Engineer: The target, the bacterial ribonuclease VapC, ends in an arginine that sits between the heavy and light chains of our antibody Fv.

The target sequence is: MILVDSTVWIDFLRKQRTTPTAILERLLELGEAAVTPVIVQEILQGATDASSFERLRAHFLPLPLLKTRSGAATHVAAAELYARCRWAGITPRSPHDCLIAIVAVEHDVPLLHDDRDFEHLAEMELKLRLIPKR

The starting binder is: VH: QVELVQSGAEVKKPGESLKISCKGSGYTSDYVFIGWVRQAPGKGLEWMGEILPEFDIIEYSPSFQGQVTISADKSISTAYLQWSSLKASDTAMYYCARPTDNQIGSEYWGQGTLVTVSS VL: DIALTQPASVSGSPGQSITISCTGTSSFDISDNNVSWYQQHPGKAPKLMIYEDSKRPSGVSNRFSGSKSGNTASLTISGLQAEDEADYYCSSYDKNRNVLVFGGGTKLTVL

Here is the predicted structure of the unmutated complex.
């Protein structure tokens, strides 16, 4: 089971041919591609009309879903990660990246990404495993 | 301790086929690329390509696309580099390399396989 | 053509500091790409000395430091020792072309 970041999903849906989208294709064939609620939100909110929204919802609802804990515990951990980056002089471009990173850590799964911001997060959170590695 | 052990030196004639290997041990992650690097005698390093064995994803340098075949057998942790018809210009040292499982930026190199192609 | 330009050779005396440059070409701008540096002694596999422009792997002496400014990366070796005599290569991965690029190499002589 591998958590797939929104950027990789978006590139895949746009039929971009990248190393991360090639990996995503394999994960889908194996039933190993996972999402978390904030990723579902990011993808669906990009829909241009009601018809495309329903098509995306139908594709994403059956996928393996990695949830946050009840209450605010996961979000507090994500906020702490974000704050540690700021104290070190690194500003993540999306506050959701820290939430996605903490979800991957809490579920002990790798994160498939294509974003330098996640590489910086992995320096601040050593339990975050990123793929692919070169 | 991670180890990459390559197959032994080869002496071949032009037109012969060859498959050399790179066997890994001492690591647990399969989500990393295994790269192949050529070094002709007295020359610099040249990247030939890489394979991600877990997903059978292969990238070739444009200079080597169609000239070699990169493959892997993940069941025995082994990557391969293969020629269907060797040329004298294929005489070189060939290295395999992979990054570590962790994020500290260490990487491991095989000892090299010397390939000599002469008539 | 994708290439990284290094001087063919550099030299220094024991105890001195030397710097090896690595410059991208018009076709490959390394300002936004990570640069690595490798040391190679004769008959040996290359050894990673610097990654991500300036970071040292565990076990690499702090006499080795890396930097990058614009399209030029630099490897600096301080307190030069005889064992530092080797070939040095820079490398950088071009994400747009999916190609790893090595520089032509620099022979360091310690006099």
């Amino acid at each position: 089971m591998i958590l797939v970041d929104s950027t990789v999903w978006i590139d895949f849906l746009r039929k971009q041919r990248t190393t991360p989208t090639a990996i995503l294709e394999r994960l889908l064939e194996l039933g190993e591609a996972a999402v978390t609620p904030v990723i579902v939100q990011e993808i669906l909110q990009g829909a241009t009309d009601a018809s495309s929204f329903e098509r995306l919802r139908a594709h994403f609802l059956p996928l393996p879903l990695l949830k946050t804990r009840s209450g605010a515990a996961t979000h507090v951990a994500a906020a702490e990660l974000y704050a540690r980056c700021r104290w070190a002089g690194i500003t993540p471009r999306s506050p959701h990246d820290c939430l996605i990173a903490i979800v991957a850590v809490e579920h002990d799964v790798p994160l498939l990404h294509d974003d330098r911001d996640f590489e910086h997060l992995a320096e601040m959170e050593l339990k975050l495993r990123l793929i692919p590695k070169r | 301790q991670v180890e990459l052990v390559q197959s032994g030196a080869e002496v071949k004639k032009p037109g012969e086929s060859l498959k050399i290997s790179c066997k890994g041990s001492g690591y647990t992650s399969d989500y990393v690329f295994i790269g192949w690097v050529r070094q002709a005698p007295g020359k610099g390093l040249e990247w030939m390509g890489e394979i991600l064995p877990e997903f059978d994803i292969i990238e070739y340098s444009p200079s080597f696309q169609g000239q070699v075949t990169i493959s892997a057998d993940k069941s025995i942790s082994t990557a391969y580099l293969q020629w269907s018809s060797l040329k004298a210009s294929d005489t070189a040292m060939y290295y395999c390399a992979r990054p570590t499982d962790n994020q500290i930026g260490s990487e491991y190199w095989g000892q090299g396989t010397l390939v000599t192609v002469s008539s | 053509d994708i290439a990284l330009t290094q001087p063919a050779s550099v030299s220094g005396s024991p105890g001195q500091s030397i710097t090896i440059s690595c410059t991208g070409t018009s076709s490959f701008d390394i300002s936004d790409n990570n640069v690595s540096w490798y040391q190679q002694h004769p008959g040996k596999a290359p050894k990673l000395m610097i990654y991500e422009d300036s970071k040292r792997p565990s076990g690499v002496s702090n006499r080795f430091s890396g930097s990058k400014s614009g399209n030029t990366a630099s490897l600096t070796i301080s307190g030069l020792q005889a064992e530092d005599e080797a070939d040095y290569y820079c490398s950088s991965y071009d994400k747009n072309r999916n190609v790893l690029v090595f520089g032509g190499g620099t022979k360091l002589t310690v006099l």

Analyst: All structures and outcomes here are computed predictions, with nothing measured. Numbering runs sequentially along each chain; H: and L: mark the binder's heavy and light chains, and target residues have no prefix. That arginine, Arg134, closes a tail that includes Lys133. Nearby lie a helix carrying Ile23 and another carrying Glu119 and Glu123.

Engineer: Should H:F33L + H:L52I bind worse than the start?

Analyst: Yes, far worse in the prediction. H:Phe33 rests against Thr19, Pro132 and Arg134 and pairs its backbone with Lys133, while H:Leu52 touches Ile23. The variant cannot be placed reliably, and neither mutation can be blamed alone.

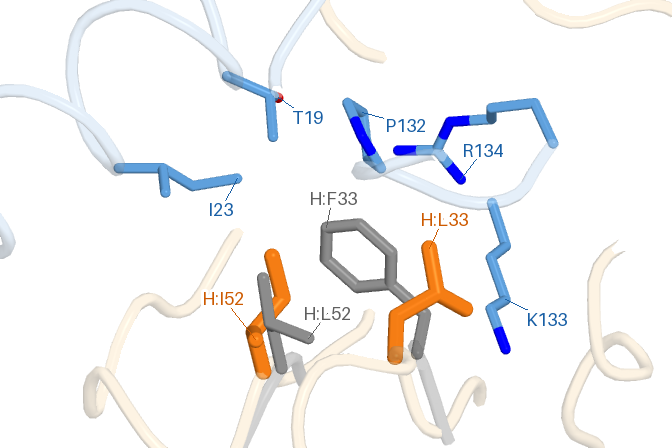
H:F33L + H:L52I near Thr19, Ile23 and Pro132 to Arg134, with old side chains gray, new ones orange and target residues blue. Only one of the repeated predictions is pictured each time, with dashes for its possible hydrogen bonds; the discussion ignores those that don't recur across predictions.

Engineer: Is H:D101S + H:Q103I predicted to be the better binder?

Analyst: No, it is predicted much worse, with no dependable pose. In CDR-H3, H:Asp101 only grazes Lys133, but H:Gln103 hydrogen-bonds to the Leu128 backbone, which an isoleucine side chain cannot do.

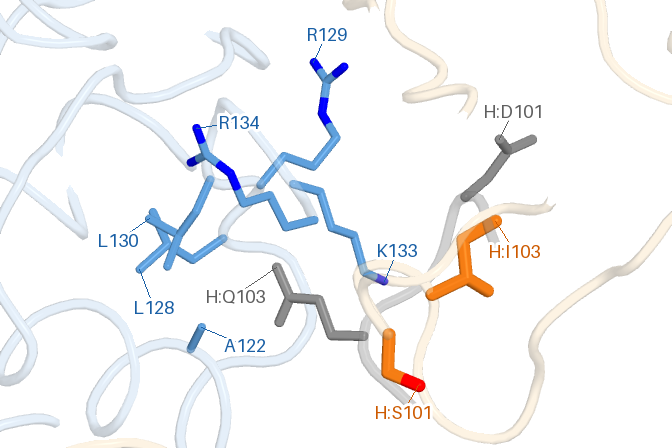
H:D101S + H:Q103I, laid onto the earlier pose, near Leu128, Leu130 and Lys133.

Engineer: Is H:F33Y + H:D101F an upgrade or a downgrade?

Analyst: A large predicted downgrade, leaving the docking uncertain. The added hydroxyl may crowd the space H:Phe33 fills beside the tail, though exchanging aspartate for a bulky ring could also contribute.

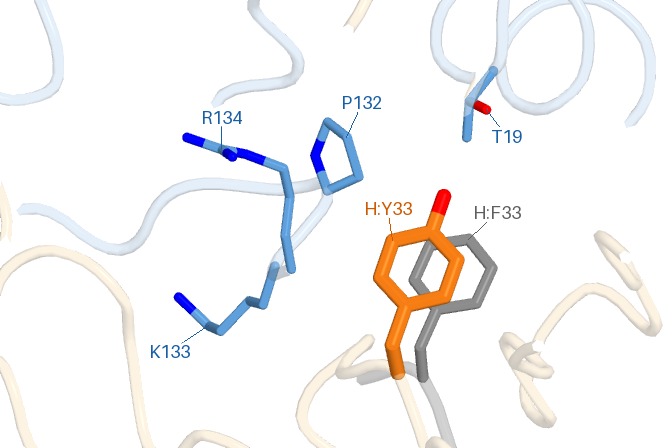
H:F33Y beside Thr19, Pro132, Lys133 and Arg134.

Engineer: Does the antibody bind better with H:Q103Y + L:N34Y?

Analyst: Yes, it is predicted to, so this becomes the running best. In CDR-L1, L:Asn34 has no steady contact, whereas L:Tyr34 lies against Glu119 and hydrogen-bonds to Glu123. H:Tyr103 gives up the Leu128 bond and just brushes Lys133, while H:Gly105 gains a backbone bond with Arg134. Reaching the acidic helix plausibly helps, but the mutations are not separated.

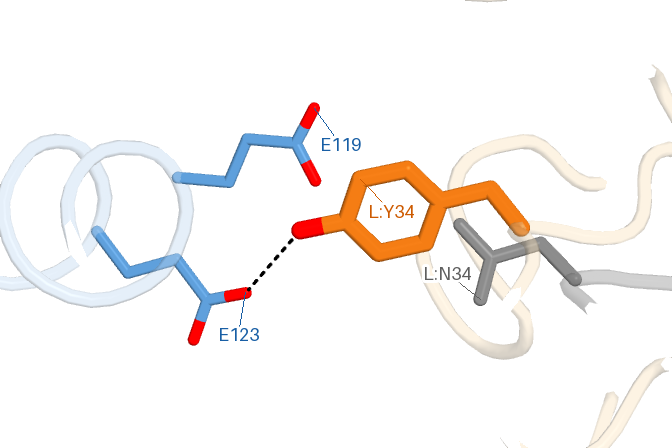
L:N34Y with Glu119 and Glu123.

Engineer: Is L:Y93E an improvement or a regression over the running best?

Analyst: A severe predicted regression. L:Tyr93, in CDR-L3, both leans on Arg134 and hydrogen-bonds to it. Glutamate gives no trustworthy pose, suggesting that an opposite charge cannot replace the ring's reach and surface.

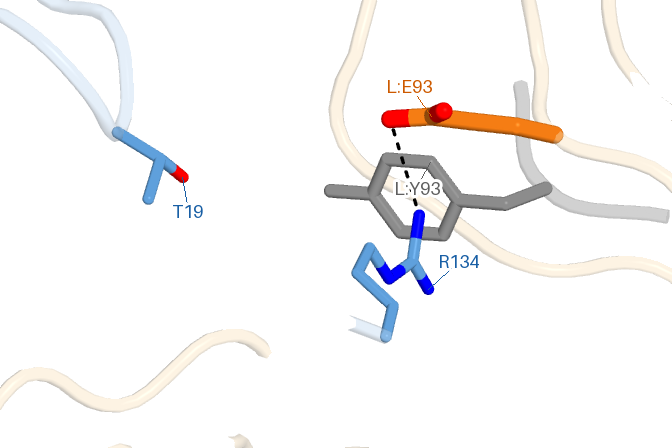
L:Y93E with Thr19 and Arg134.

Engineer: Should H:Y31K + H:N102I bind worse than the running best?

Analyst: Yes, it is expected to be far worse, and its placement is unresolved. H:Tyr31 covers Ile2 and Ile131, while H:Asn102 hardly meets Lys133. Lysine probably suits that hydrophobic patch poorly, although this step does not isolate it.

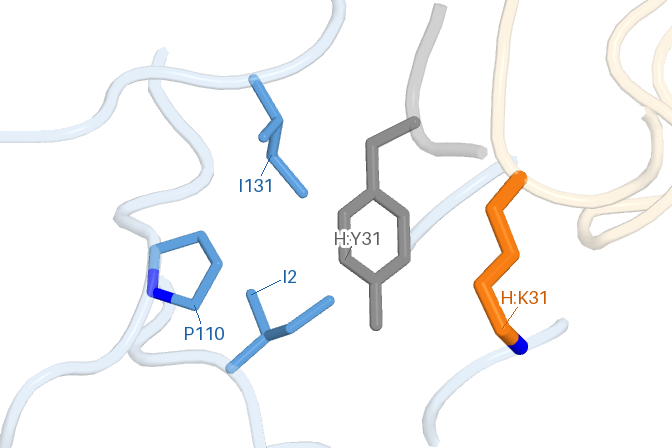
H:Y31K, laid onto the earlier pose, near Ile2, Pro110 and Ile131.

Engineer: Is L:Y34W + L:Y93N predicted to be the better binder?

Analyst: No, predicted far worse, without a settled pose. Tryptophan lacks the hydroxyl that L:Tyr34 offers Glu123, and asparagine removes the ring against Arg134. Either loss could matter.

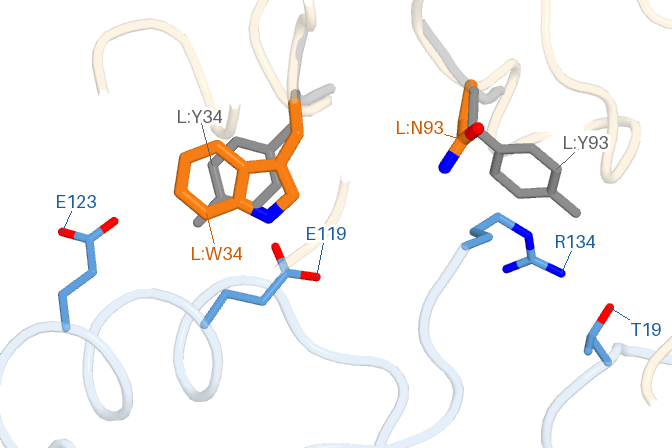
L:Y34W + L:Y93N, laid onto the earlier pose, near Glu119, Glu123 and Arg134.

Engineer: Is H:L52V an upgrade or a downgrade?

Analyst: A steep downgrade in predicted binding, with no reliable placement. H:Leu52 reaches from CDR-H2 to Ile23. Valine is also hydrophobic, but shorter and branched nearer the backbone, so shape seems to matter here.

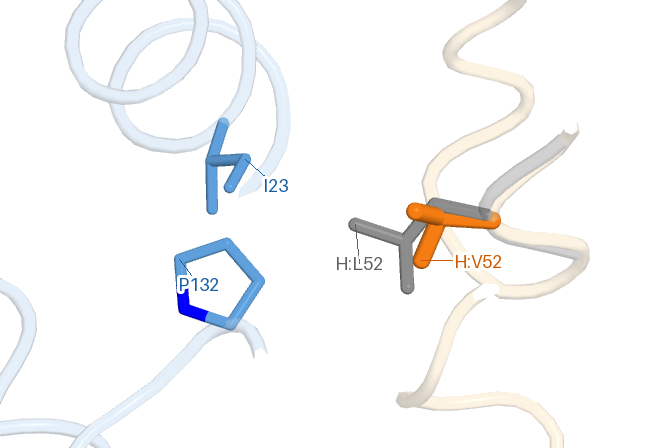
H:L52V, laid onto the earlier pose, with Ile23 and Pro132.

Engineer: Does it bind better with H:T100Y?

Analyst: No, it is modelled as worse. H:Thr100 skims Lys133, and tyrosine finds no steady partner. H:Asn102 gains bonds to the Leu128 and Leu130 backbones, and L:Tyr34 to Arg116, but L:Tyr34 loses its packing against Glu119, as does L:Lys55 against Glu123. Those losses may outweigh the gains.

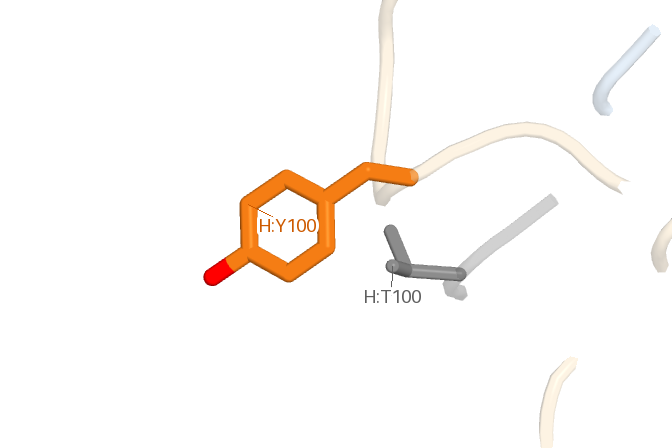
H:T100Y, with no target residue close enough to draw.

Engineer: Is H:E50F + H:T100V an improvement or a regression?

Analyst: A major predicted regression, with the complex poorly defined. Phenylalanine removes the salt bridge from H:Glu50 to Arg134. That seems a likelier cause than changing the peripheral H:Thr100, but both change together.

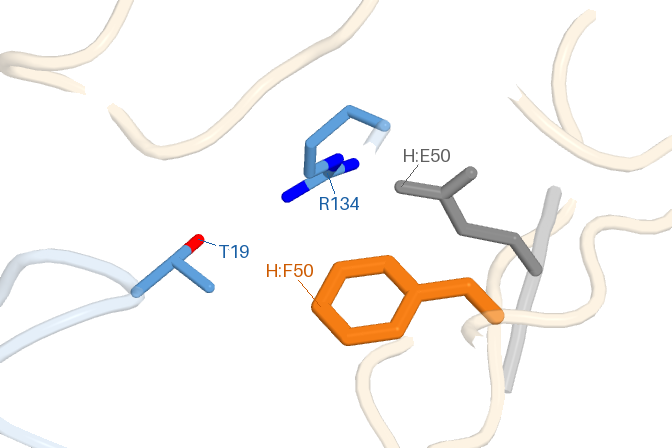
H:E50F beside Thr19 and Arg134.

Engineer: Should H:V32Y bind worse than the running best?

Analyst: Yes, far worse by prediction. Tyrosine lies against Lys133 as valine does, and H:Asp101 gains a backbone bond there. However, H:Glu59 loses a salt bridge to Arg134, and light-chain packing against Glu119 and Glu123 is lost. The larger ring may shift the whole fit.

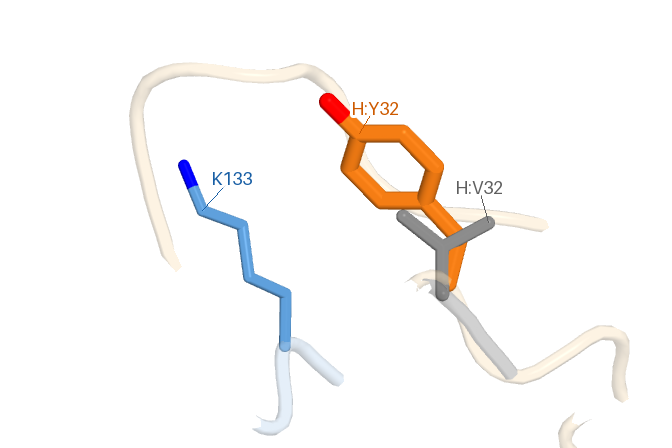
H:V32Y beside Lys133.

Engineer: Is H:I104Y predicted to be the better binder?

Analyst: Yes, predicted better, and it joins the running best. H:Ile104 only brushes Glu119, Lys133 and Arg134. Tyrosine settles against Glu119 and Lys133 and hydrogen-bonds to His113 and Glu119, while H:Asp101 gains a backbone bond to Lys133. A ring with a polar tip appears to suit these polar surroundings.

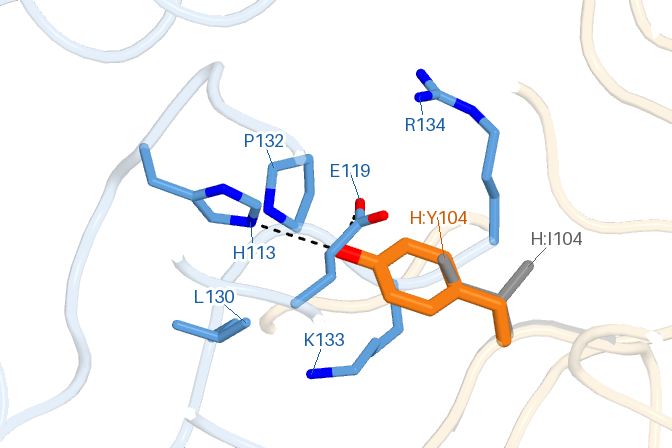
H:I104Y among His113, Glu119, Lys133 and Arg134.

Engineer: Is H:F33L + H:F55W an upgrade or a downgrade?

Analyst: A large computed downgrade, with no credible docking. H:Phe55 covers Ile23, Arg26 and Leu27, where tryptophan may be too big. But H:F33L again removes the ring beside the tail, so the cause stays open.

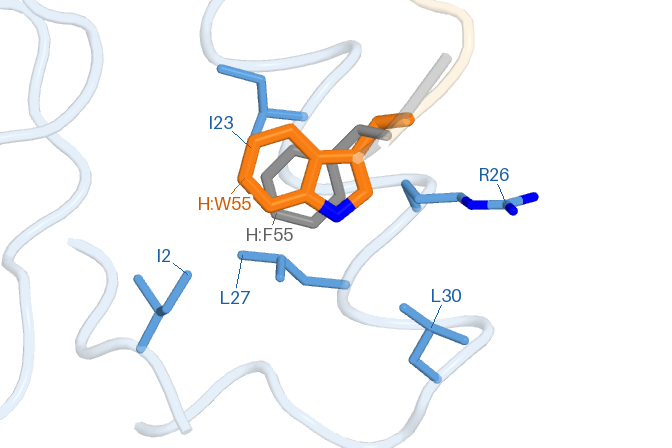
H:F55W near Ile23, Arg26 and Leu27.

Engineer: Does it bind better with H:G105Y + L:Y34I?

Analyst: No, the prediction is far worse and the pose uncertain. H:Gly105 pairs its backbone with Arg134, perhaps leaving little room for a ring. Isoleucine also cannot supply the side-chain bond from L:Tyr34 to Glu123.

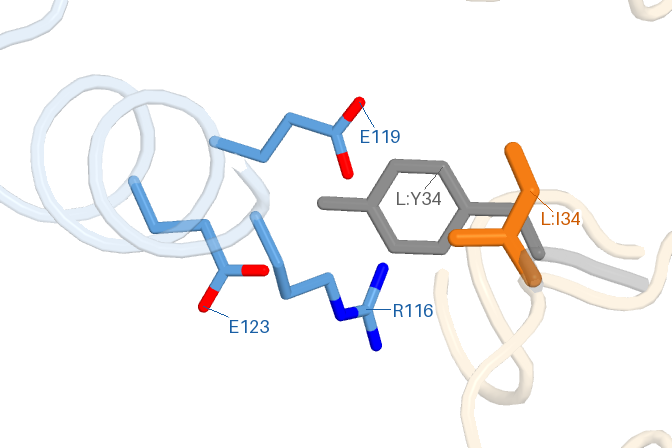
L:Y34I, laid onto the earlier pose, near Arg116, Glu119 and Glu123.

Engineer: Is H:T100A + L:Y34S an improvement or a regression?

Analyst: A predicted regression. Alanine grazes Lys133 much as threonine does. L:Tyr34 lies against Arg116 and Glu119 and bonds to Glu123, whereas serine scarcely reaches Arg116. The bonds from H:Tyr104 to His113 and H:Asp101 to Lys133 also go, and a new salt bridge from L:Lys95 to Asp114 apparently cannot compensate.

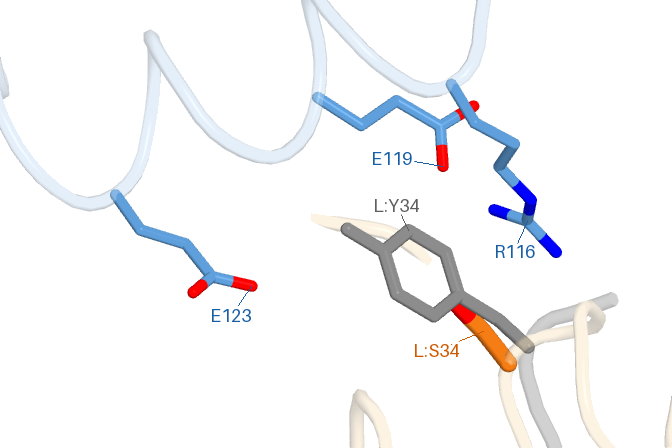
L:Y34S with Arg116, Glu119 and Glu123.

Engineer: Should L:Y34H + L:N98K bind worse than the running best?

Analyst: No, it is expected to bind better, and both mutations carry forward. Histidine gives up Arg116 and Glu123 but keeps a ring against Glu119 and hydrogen-bonds to it. Where L:Asn98 merely skims Thr19, the longer lysine bonds to the Arg17 backbone and rests on Thr18.

Elsewhere, L:Lys95 gains a salt bridge to Asp114, and L:Lys55 loses packing against Glu123. Arg116 loses its salt bridge with L:Asp53, but also its close approach to the like-charged L:Lys68. The credit belongs to the pair.

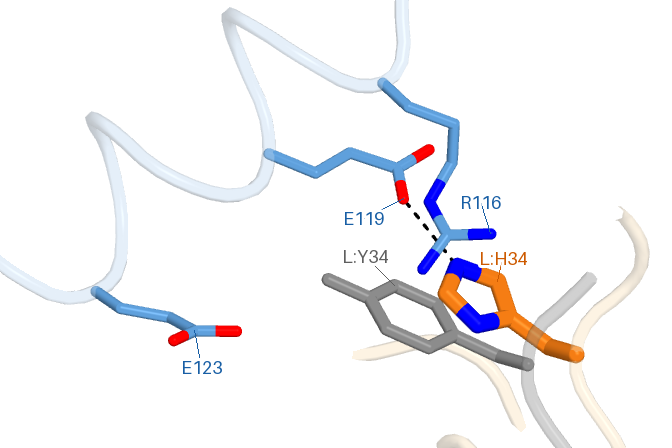
L:Y34H with Arg116, Glu119 and Glu123.

Engineer: Is H:L52D + H:Y103W predicted to be the better binder?

Analyst: No, predicted much worse, with no dependable placement. Aspartate puts a charge where H:Leu52 meets the hydrophobic Ile23, which is probably costly. H:Tyr103 only grazes Lys133 and Arg134, and tryptophan's share is unclear.

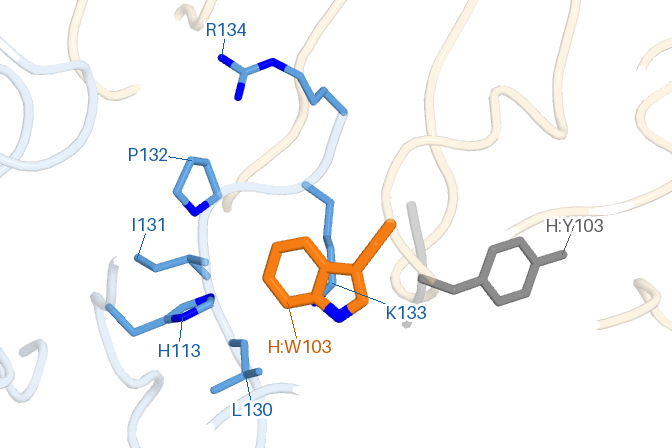
H:Y103W, laid onto the earlier pose, near His113 and Leu130 to Arg134.

Engineer: Which design ranks highest overall?

Analyst: The one carrying H:Q103Y + H:I104Y + L:N34H + L:N98K, which is predicted to bind far better than the start and has a confidently modelled interface.

Its sequence is: VH: QVELVQSGAEVKKPGESLKISCKGSGYTSDYVFIGWVRQAPGKGLEWMGEILPEFDIIEYSPSFQGQVTISADKSISTAYLQWSSLKASDTAMYYCARPTDNYYGSEYWGQGTLVTVSS VL: DIALTQPASVSGSPGQSITISCTGTSSFDISDNHVSWYQQHPGKAPKLMIYEDSKRPSGVSNRFSGSKSGNTASLTISGLQAEDEADYYCSSYDKNRKVLVFGGGTKLTVL

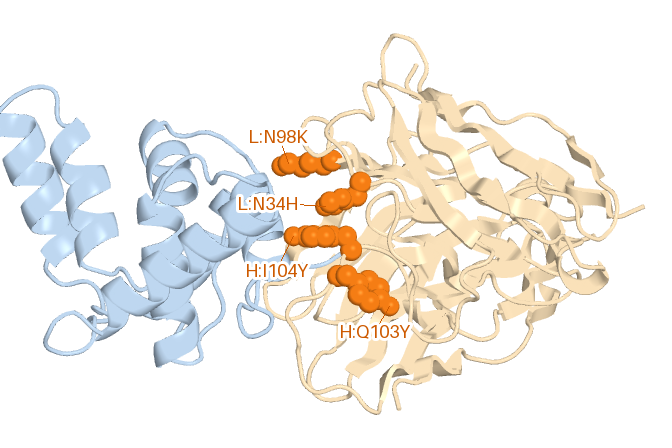
The final complex, with the target pale blue, the binder pale orange and side chains that differ from the start as orange spheres.

Engineer: What does this target want from a binder?

Analyst: The predictions favor enclosing the tail. Arg134 takes the acids H:Glu50 and H:Glu59 and the rings of H:Phe33 and L:Tyr93, while H:Tyr31, H:Phe33 and H:Gly105 pair with the tail's backbone. Hydrophobic side chains suit the flanks, with H:Leu52, H:Phe55 and H:Ile57 around Ile23, and the H:Tyr31 ring over Ile2 and Ile131.

Near Glu119, they favor rings that can hydrogen-bond, most clearly H:Tyr104. L:His34 fits that pattern and L:Lys98 extends the interface to Arg17, though their support comes only as a pair.

They disfavor shortening H:Leu52, putting an acid in place of L:Tyr93, and enlarging H:Val32 or H:Thr100 to tyrosine. Paired mutations also caution, less directly, against replacing H:Tyr31, H:Phe33, H:Glu50 or H:Gly105.